Designing a minibinder against a bacterial DUF1353 domain-containing protein

The starting design is an 82-residue minibinder that lays two helices across a helical face of its target, a bacterial DUF1353 domain-containing protein. All structures and binding outcomes here are computed predictions, not laboratory measurements.

Target sequence: MKTTAIKVEGIELIVPDFLVDLWPHHLRLDDFPSFCGAGSGLGDAIVPEKCWGLVLSPACFIHDISWLVCEASWAGFHQSNSMFVHNMLALNSRSRWLLKQLRAYRIVSYFNAVDTVGAHYFWADKKHARAADPLAIAGVRSRLDRLGITAT

Starting design: KKKKKRKKKLKKAKKFFRVYLKQLAKNFRFRLRQFLKEFRKAVKKGDRKAARKVLEDFLESVEHQLKVVIMVYNHVFSDLLD

Predicted complex (target, then binder):
Amino acid sequence: MKTTAIKVEGIELIVPDFLVDLWPHHLRLDDFPSFCGAGSGLGDAIVPEKCWGLVLSPACFIHDISWLVCEASWAGFHQSNSMFVHNMLALNSRSRWLLKQLRAYRIVSYFNAVDTVGAHYFWADKKHARAADPLAIAGVRSRLDRLGITAT
Amino acid sequence: KKKKKRKKKLKKAKKFFRVYLKQLAKNFRFRLRQFLKEFRKAVKKGDRKAARKVLEDFLESVEHQLKVVIMVYNHVFSDLLD
């Protein structure tokens, strides 16, 4: 999957290329709509919205999209997860040293769970999306709609 | 005072990274076993194209996992190593 680094509020986020021009710059990173947790996406269902007060939702949003659009392959799975950890650590980049370490430990723990246990959920989803993958398209549109992005 | 605080922070960062690397080794062994299963299955069928695709997929996957190691290292140590 092709990706691009964008800067949002001085923070570097890695996104799928199609999101570069669609990124919702009217939204603040610390007040981003909820995309983490049990109801937001399969691969990050165990990830909380906040990690010691740090809002992780922008990273969860990108990860949900990345899982939906990536190839049904181990490379696609691990690329999406590497983007997830990059973005979570980027959101943590402004934390004071001690809090930064505490948050980083939790972030790495979330990544490890997604990168291991998450494989089961990733392949379960990809197995069901066979011919046209309309569930992946609907999943992307649903998330863009929640951000007020009108994509055709 | 500054030197002492930096040494304490460095010691904590090293411990964090060591714990991270131990977990990484476990996760990688799991993925390696999965790869070997898939690769052996393709070879047993005599499907060279499938075997090559499995290998290429694994190598690309490892590349992404190695990028994470660098990300974690930079994040944990960036303020401590001049």

The binder's first helix runs from target Trp97 past Val108 to Trp74. Its second returns along target His78, Val85 and Lys100. Each design is made from the running best, initially this one, and its swaps are kept only if it ranks higher.

1. Problem: What comes of swapping binder Val68 and Met71 to Leu? Solution: A large predicted loss. Leu68 meets the same target Ser82, Val85 and Phe111 as valine, while Leu71 adds target Val85 and Leu89 to His86. Binder Val72 leaves target Val108, so extra bulk at position 68 may disturb the helix's seating.

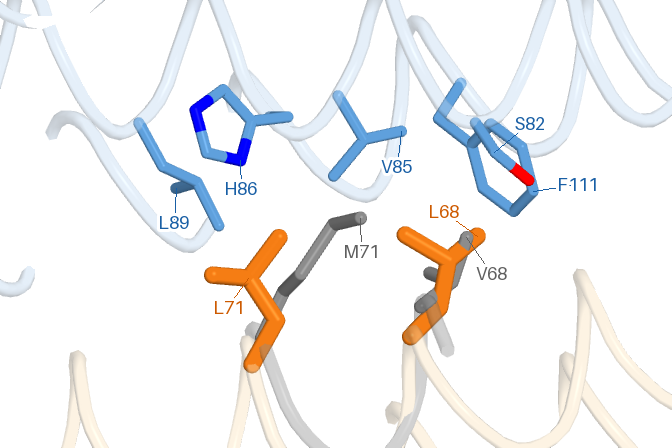
Val68 to Leu and Met71 to Leu, with old side chains gray, new ones orange, and target Ser82, Val85, His86, Leu89 and Phe111 blue. These views use one predicted model apiece and draw its polar contacts as dashes; the discussion ignores those that don't recur across predictions.

2. Problem: How do binder Glu60 to Val and Ser61 to Trp fare? Solution: The design ranks lower. Val60 still touches target Ala75. Trp61 gives up serine's hydrogen bond to target His78 and contact with Trp74, bonding to Asp115 instead. The first helix loses contacts, suggesting that the large ring displaces it.

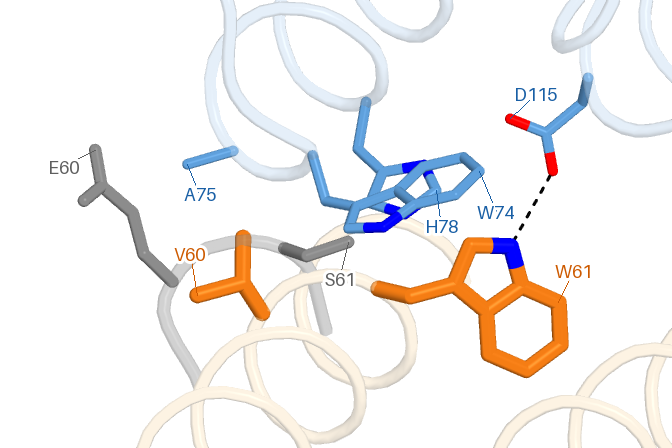
Ser61 to Trp and Glu60 to Val, with target Trp74, Ala75, His78 and Asp115.

3. Problem: What about binder Lys9 to Tyr and Glu38 to Arg? Solution: This is a poorer predicted binder. Tyr9 keeps target Trp97 and adds Gln101. Arg38 rests against target Trp74 without glutamate's hydrogen bond, a possible cost, since arginine cannot accept a bond from the indole NH.

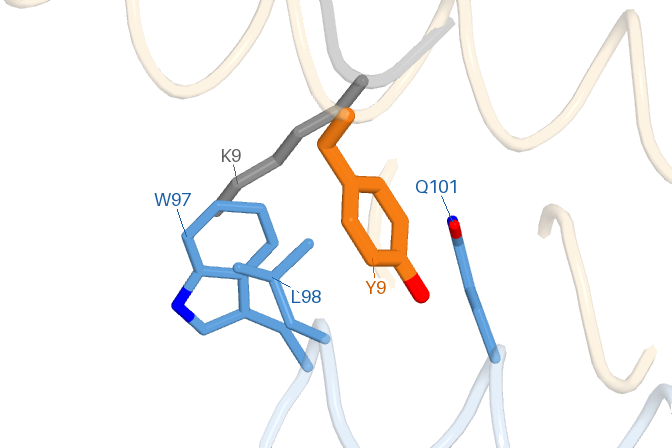
Lys9 to Tyr, with target Trp97, Leu98 and Gln101.

4. Problem: What follows from binder Phe16 to Ser and Arg31 to Glu? Solution: The design comes out far behind in the prediction. Its placement is too uncertain to show new contacts. Serine removes a ring that covers target Ala104, Tyr105 and Val108, while glutamate reverses the charge beside target Trp74 and His78. Either could be responsible.

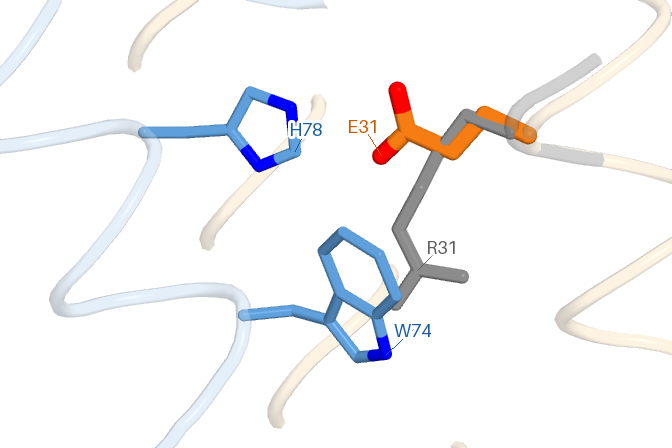
Arg31 to Glu, laid onto the earlier design's pose, with target Trp74 and His78.

5. Problem: Where do binder Arg31 to Phe and Val68 to Pro lead? Solution: The ranking hardly moves. Phe31 keeps arginine's target neighbours, Trp74 and His78, and Pro68 keeps valine's, Ser82, Val85 and Phe111. Proline usually strains a helix, but its compact, nonpolar ring may suit this spot.

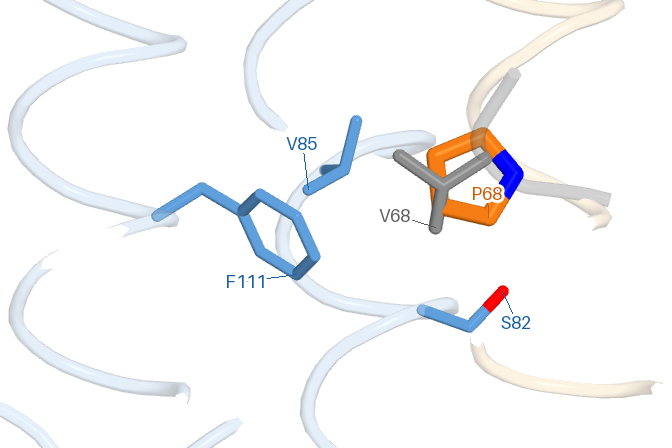
Val68 to Pro, with target Ser82, Val85 and Phe111.

6. Problem: What do binder Arg31 to Trp and Leu80 to Asn do? Solution: The prediction stays about level. Trp31 lies against target Trp74 and His78 as arginine does. Asn80 loses leucine's contact with target Trp97, which seems dispensable, although new polar contacts elsewhere may compensate.

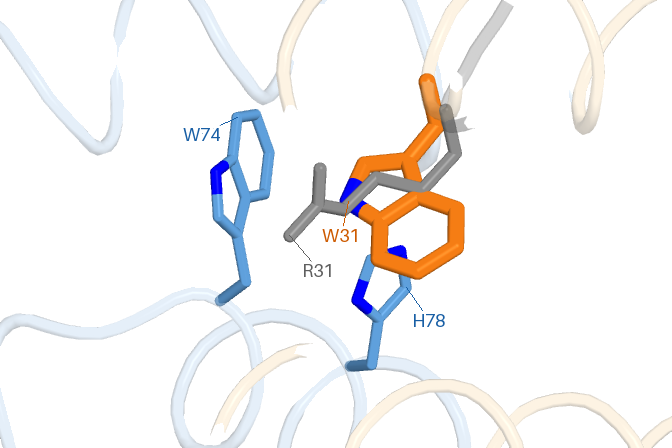
Arg31 to Trp, with target Trp74 and His78.

7. Problem: How does binder Ser61 to Trp fare alongside His64 to Tyr? Solution: It brings a predicted loss. Tyr64 keeps target His78 and trades Gln79 for Ser82 and Phe111, and both new rings hydrogen-bond to target Asp115. Serine's bond to target His78 disappears, along with the same first-helix contacts as in design 2, casting suspicion on the shared tryptophan.

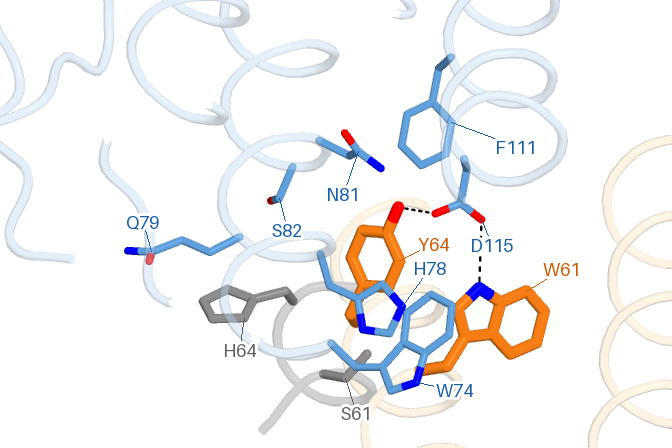
His64 to Tyr and Ser61 to Trp, with target His78, Ser82, Phe111 and Asp115.

8. Problem: What happens with binder Asp57 to Glu and Ser61 to Ala? Solution: The design ranks about the same. Glu57 loses aspartate's hydrogen bonds to the backbone of target Trp74 and Ala75, and Ala61 touches target His78 without bonding to it. Binder Phe16 shifts toward target Leu98 and Gln101, so a different seating may offset the missing bonds.

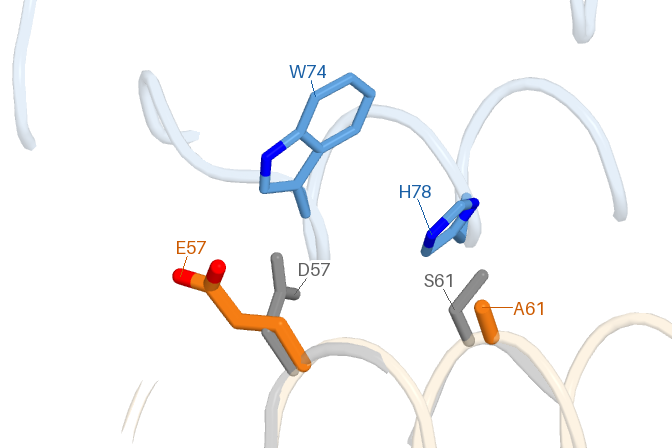
Asp57 to Glu and Ser61 to Ala, with target Trp74 and His78 and the old binder laid onto the new pose.

9. Problem: What about binder Asn27 to Thr and Glu38 to Met? Solution: This design comes out behind in the prediction. Shorter Thr27 only grazes target Asn112, to which asparagine hydrogen-bonds. Met38 replaces glutamate's bond to target Trp74 with simple contact. Losing these polar links plausibly explains the result.

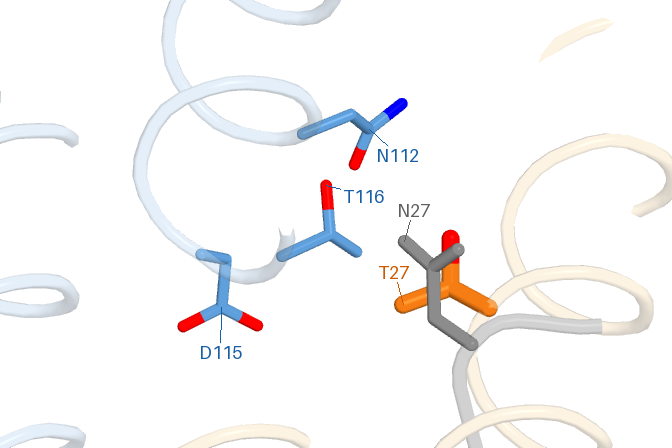
Asn27 to Thr, with target Asn112, Asp115 and Thr116.

10. Problem: How do binder Gln23 to Trp and Met71 to Phe compare? Solution: They make a poorer predicted binder. Trp23 spreads from target Asn112 to Val108 and Ser109, and Phe71 from target His86 to Leu89 and Ala90. However, binder Glu38 and Asp57 lose their hydrogen bonds to target Trp74, so the added bulk may loosen that end.

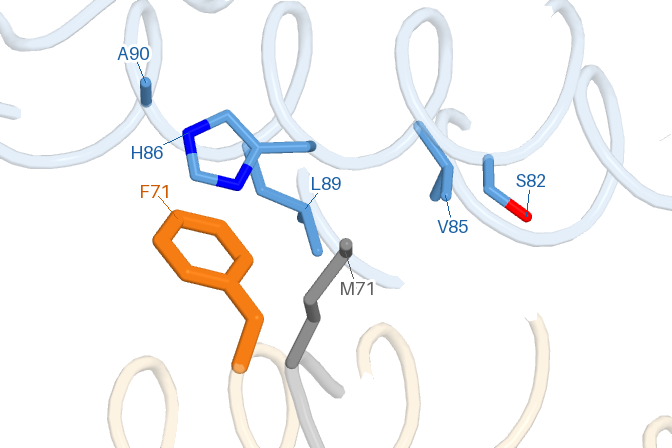
Met71 to Phe, with target His86, Leu89 and Ala90.

11. Problem: What results from binder Lys12 to Tyr and Gln65 to Asp? Solution: The design ranks lower. Tyr12 stays against target Trp97, but Asp65 loses glutamine's contact with target His78. A short, negative side chain may be ill suited near target Asp115, though neither swap is tested alone.

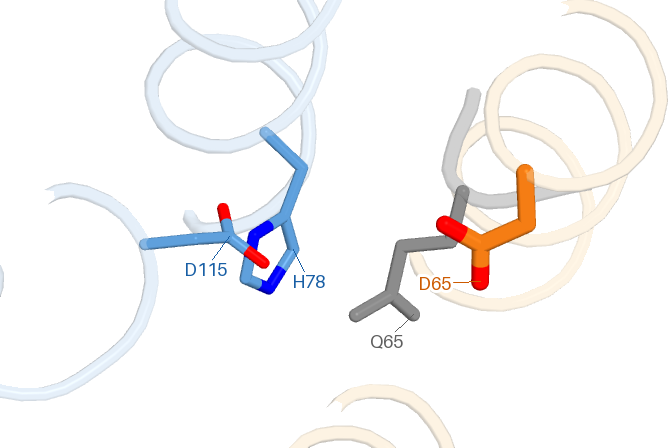
Gln65 to Asp, with target His78 and Asp115.

12. Problem: What do binder Lys12 to Ile and Glu60 to Asp bring? Solution: A predicted gain, and both swaps enter the running best. Ile12 replaces lysine against target Trp97 with a wholly nonpolar side chain. Asp60 keeps target Ala75 and adds a hydrogen bond to His78. Either may help, as may binder Phe16 moving onto target Gln101 and Leu102.

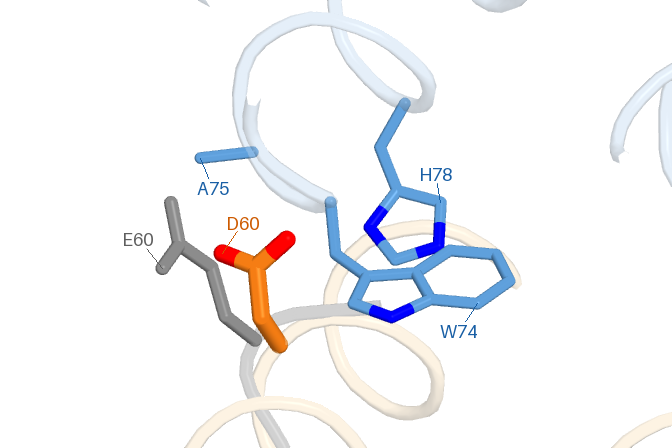
Glu60 to Asp, with target Trp74, Ala75 and His78 and the old binder laid onto the new pose.

13. Problem: Where do binder Phe30 to Thr and Val68 to Asn lead? Solution: To a much poorer predicted binder. Thr30 retains the contact with target Thr116. Asn68 hydrogen-bonds to target Ser82 but abandons Val85 and Phe111, and a polar bond probably cannot replace that hydrophobic fit.

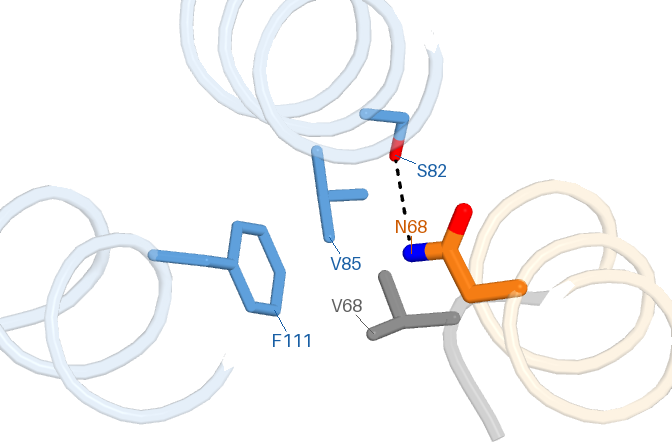
Val68 to Asn, with target Ser82, Val85 and Phe111.

14. Problem: How does binder His64 to Tyr fare alongside Val72 to Ile? Solution: The design comes out ahead in the prediction and becomes the running best. Tyr64 lies along target His78, Gln79 and Ser82, without histidine's hydrogen bonds to Asp115 and the His78 backbone. Ile72 offers target Val108 a larger nonpolar partner. Binder Tyr20 and Gln23 gain hydrogen bonds, suggesting that the pair improves the overall seating.

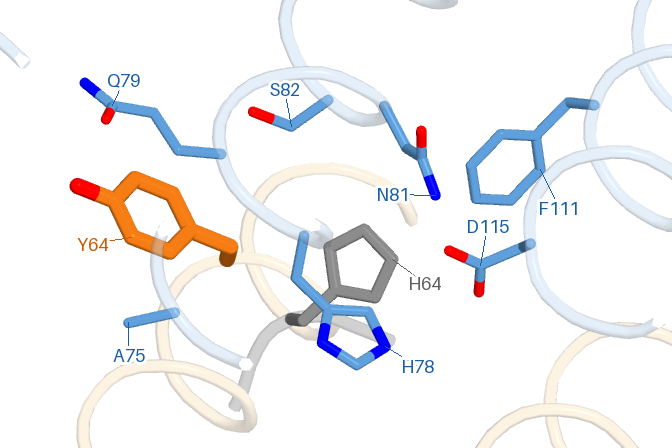
His64 to Tyr, with target His78, Gln79, Ser82 and Asp115.

15. Problem: What follows from binder Phe16 to Trp and Arg31 to Lys? Solution: The result is a predicted loss. Trp16 adds target Leu102 to Gln101 and Tyr105. Lys31 leaves target Trp74 and forms a salt bridge with Asp115. Binder Asp57 and Ser61 lose bonds to the target backbone around Trp74, which may outweigh the additions.

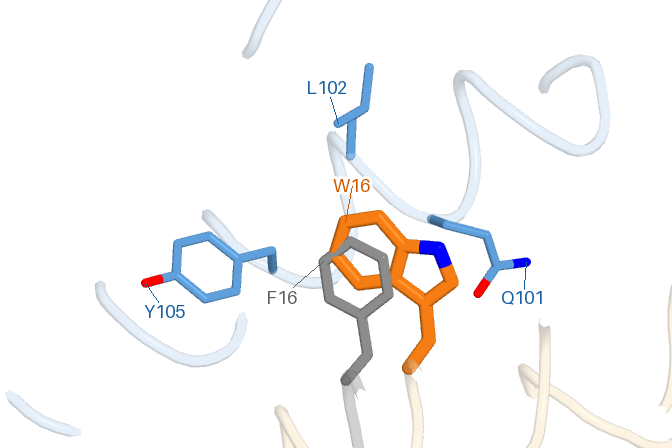
Phe16 to Trp, with target Gln101, Leu102 and Tyr105.

16. Problem: What happens with binder Phe30 to Met and Arg31 to Asn? Solution: The design roughly ties with the running best, which stands. Met30 keeps target Thr116 but loses Trp74 and Ala119. Asn31 leaves target Trp74 and merely brushes His78 and Asp115. The contacts do not explain why this costs so little.

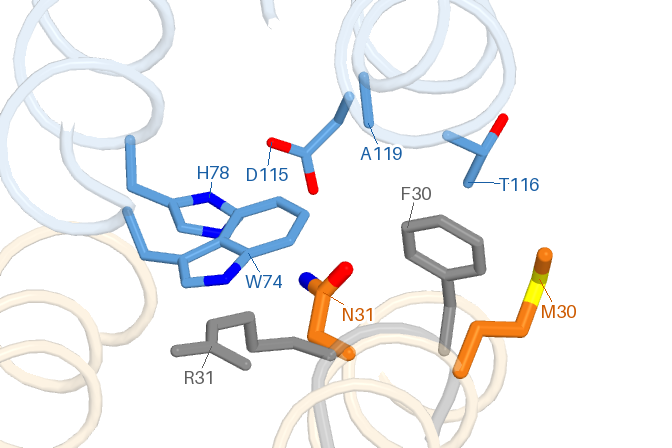
Phe30 to Met and Arg31 to Asn, with target Trp74, His78, Asp115, Thr116 and Ala119.

The overall best is design 14, carrying Lys12 to Ile, Glu60 to Asp, His64 to Tyr and Val72 to Ile. It is a better predicted binder than the start, and its interface is modelled with confidence.

Final design: KKKKKRKKKLKIAKKFFRVYLKQLAKNFRFRLRQFLKEFRKAVKKGDRKAARKVLEDFLDSVEYQLKVVIMIYNHVFSDLLD

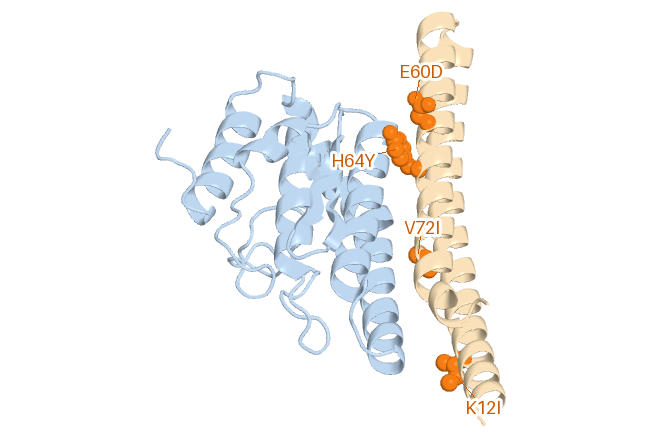
The final complex, with the target pale blue, the binder pale orange and side chains that differ from the start as orange spheres.

Against this target, the predictions favor nonpolar contacts along both helices: binder Ile12 on target Trp97, Phe16 on target Gln101 and Tyr105, Ile72 on target Val108, and a compact residue such as Val68 on target Val85 and Phe111. They also favor binder Tyr64 beside target His78 when position 61 stays small. The retained swaps arrive in pairs, so none earns sole credit, and binder Asp60 shows no steady target contact in the final complex.

Around this core, the predictions favor polar partners: binder Gln23 and Asn27 for target Asn112, Glu38 and Asp57 for target Trp74, and Ser61 and Gln65 for target His78. Binder His75 and Asp79 bond to target Asn92 and Lys100 respectively, but go untested. Position 31 tolerates Phe, Trp or Asn.

Judging from paired swaps, the binder changes to avoid are Leu or Asn at 68, Trp at 61, Asp at 65, and replacing Phe16 or Glu38. Extra bulk tends to rank lower when its new contacts come at the expense of existing ones elsewhere.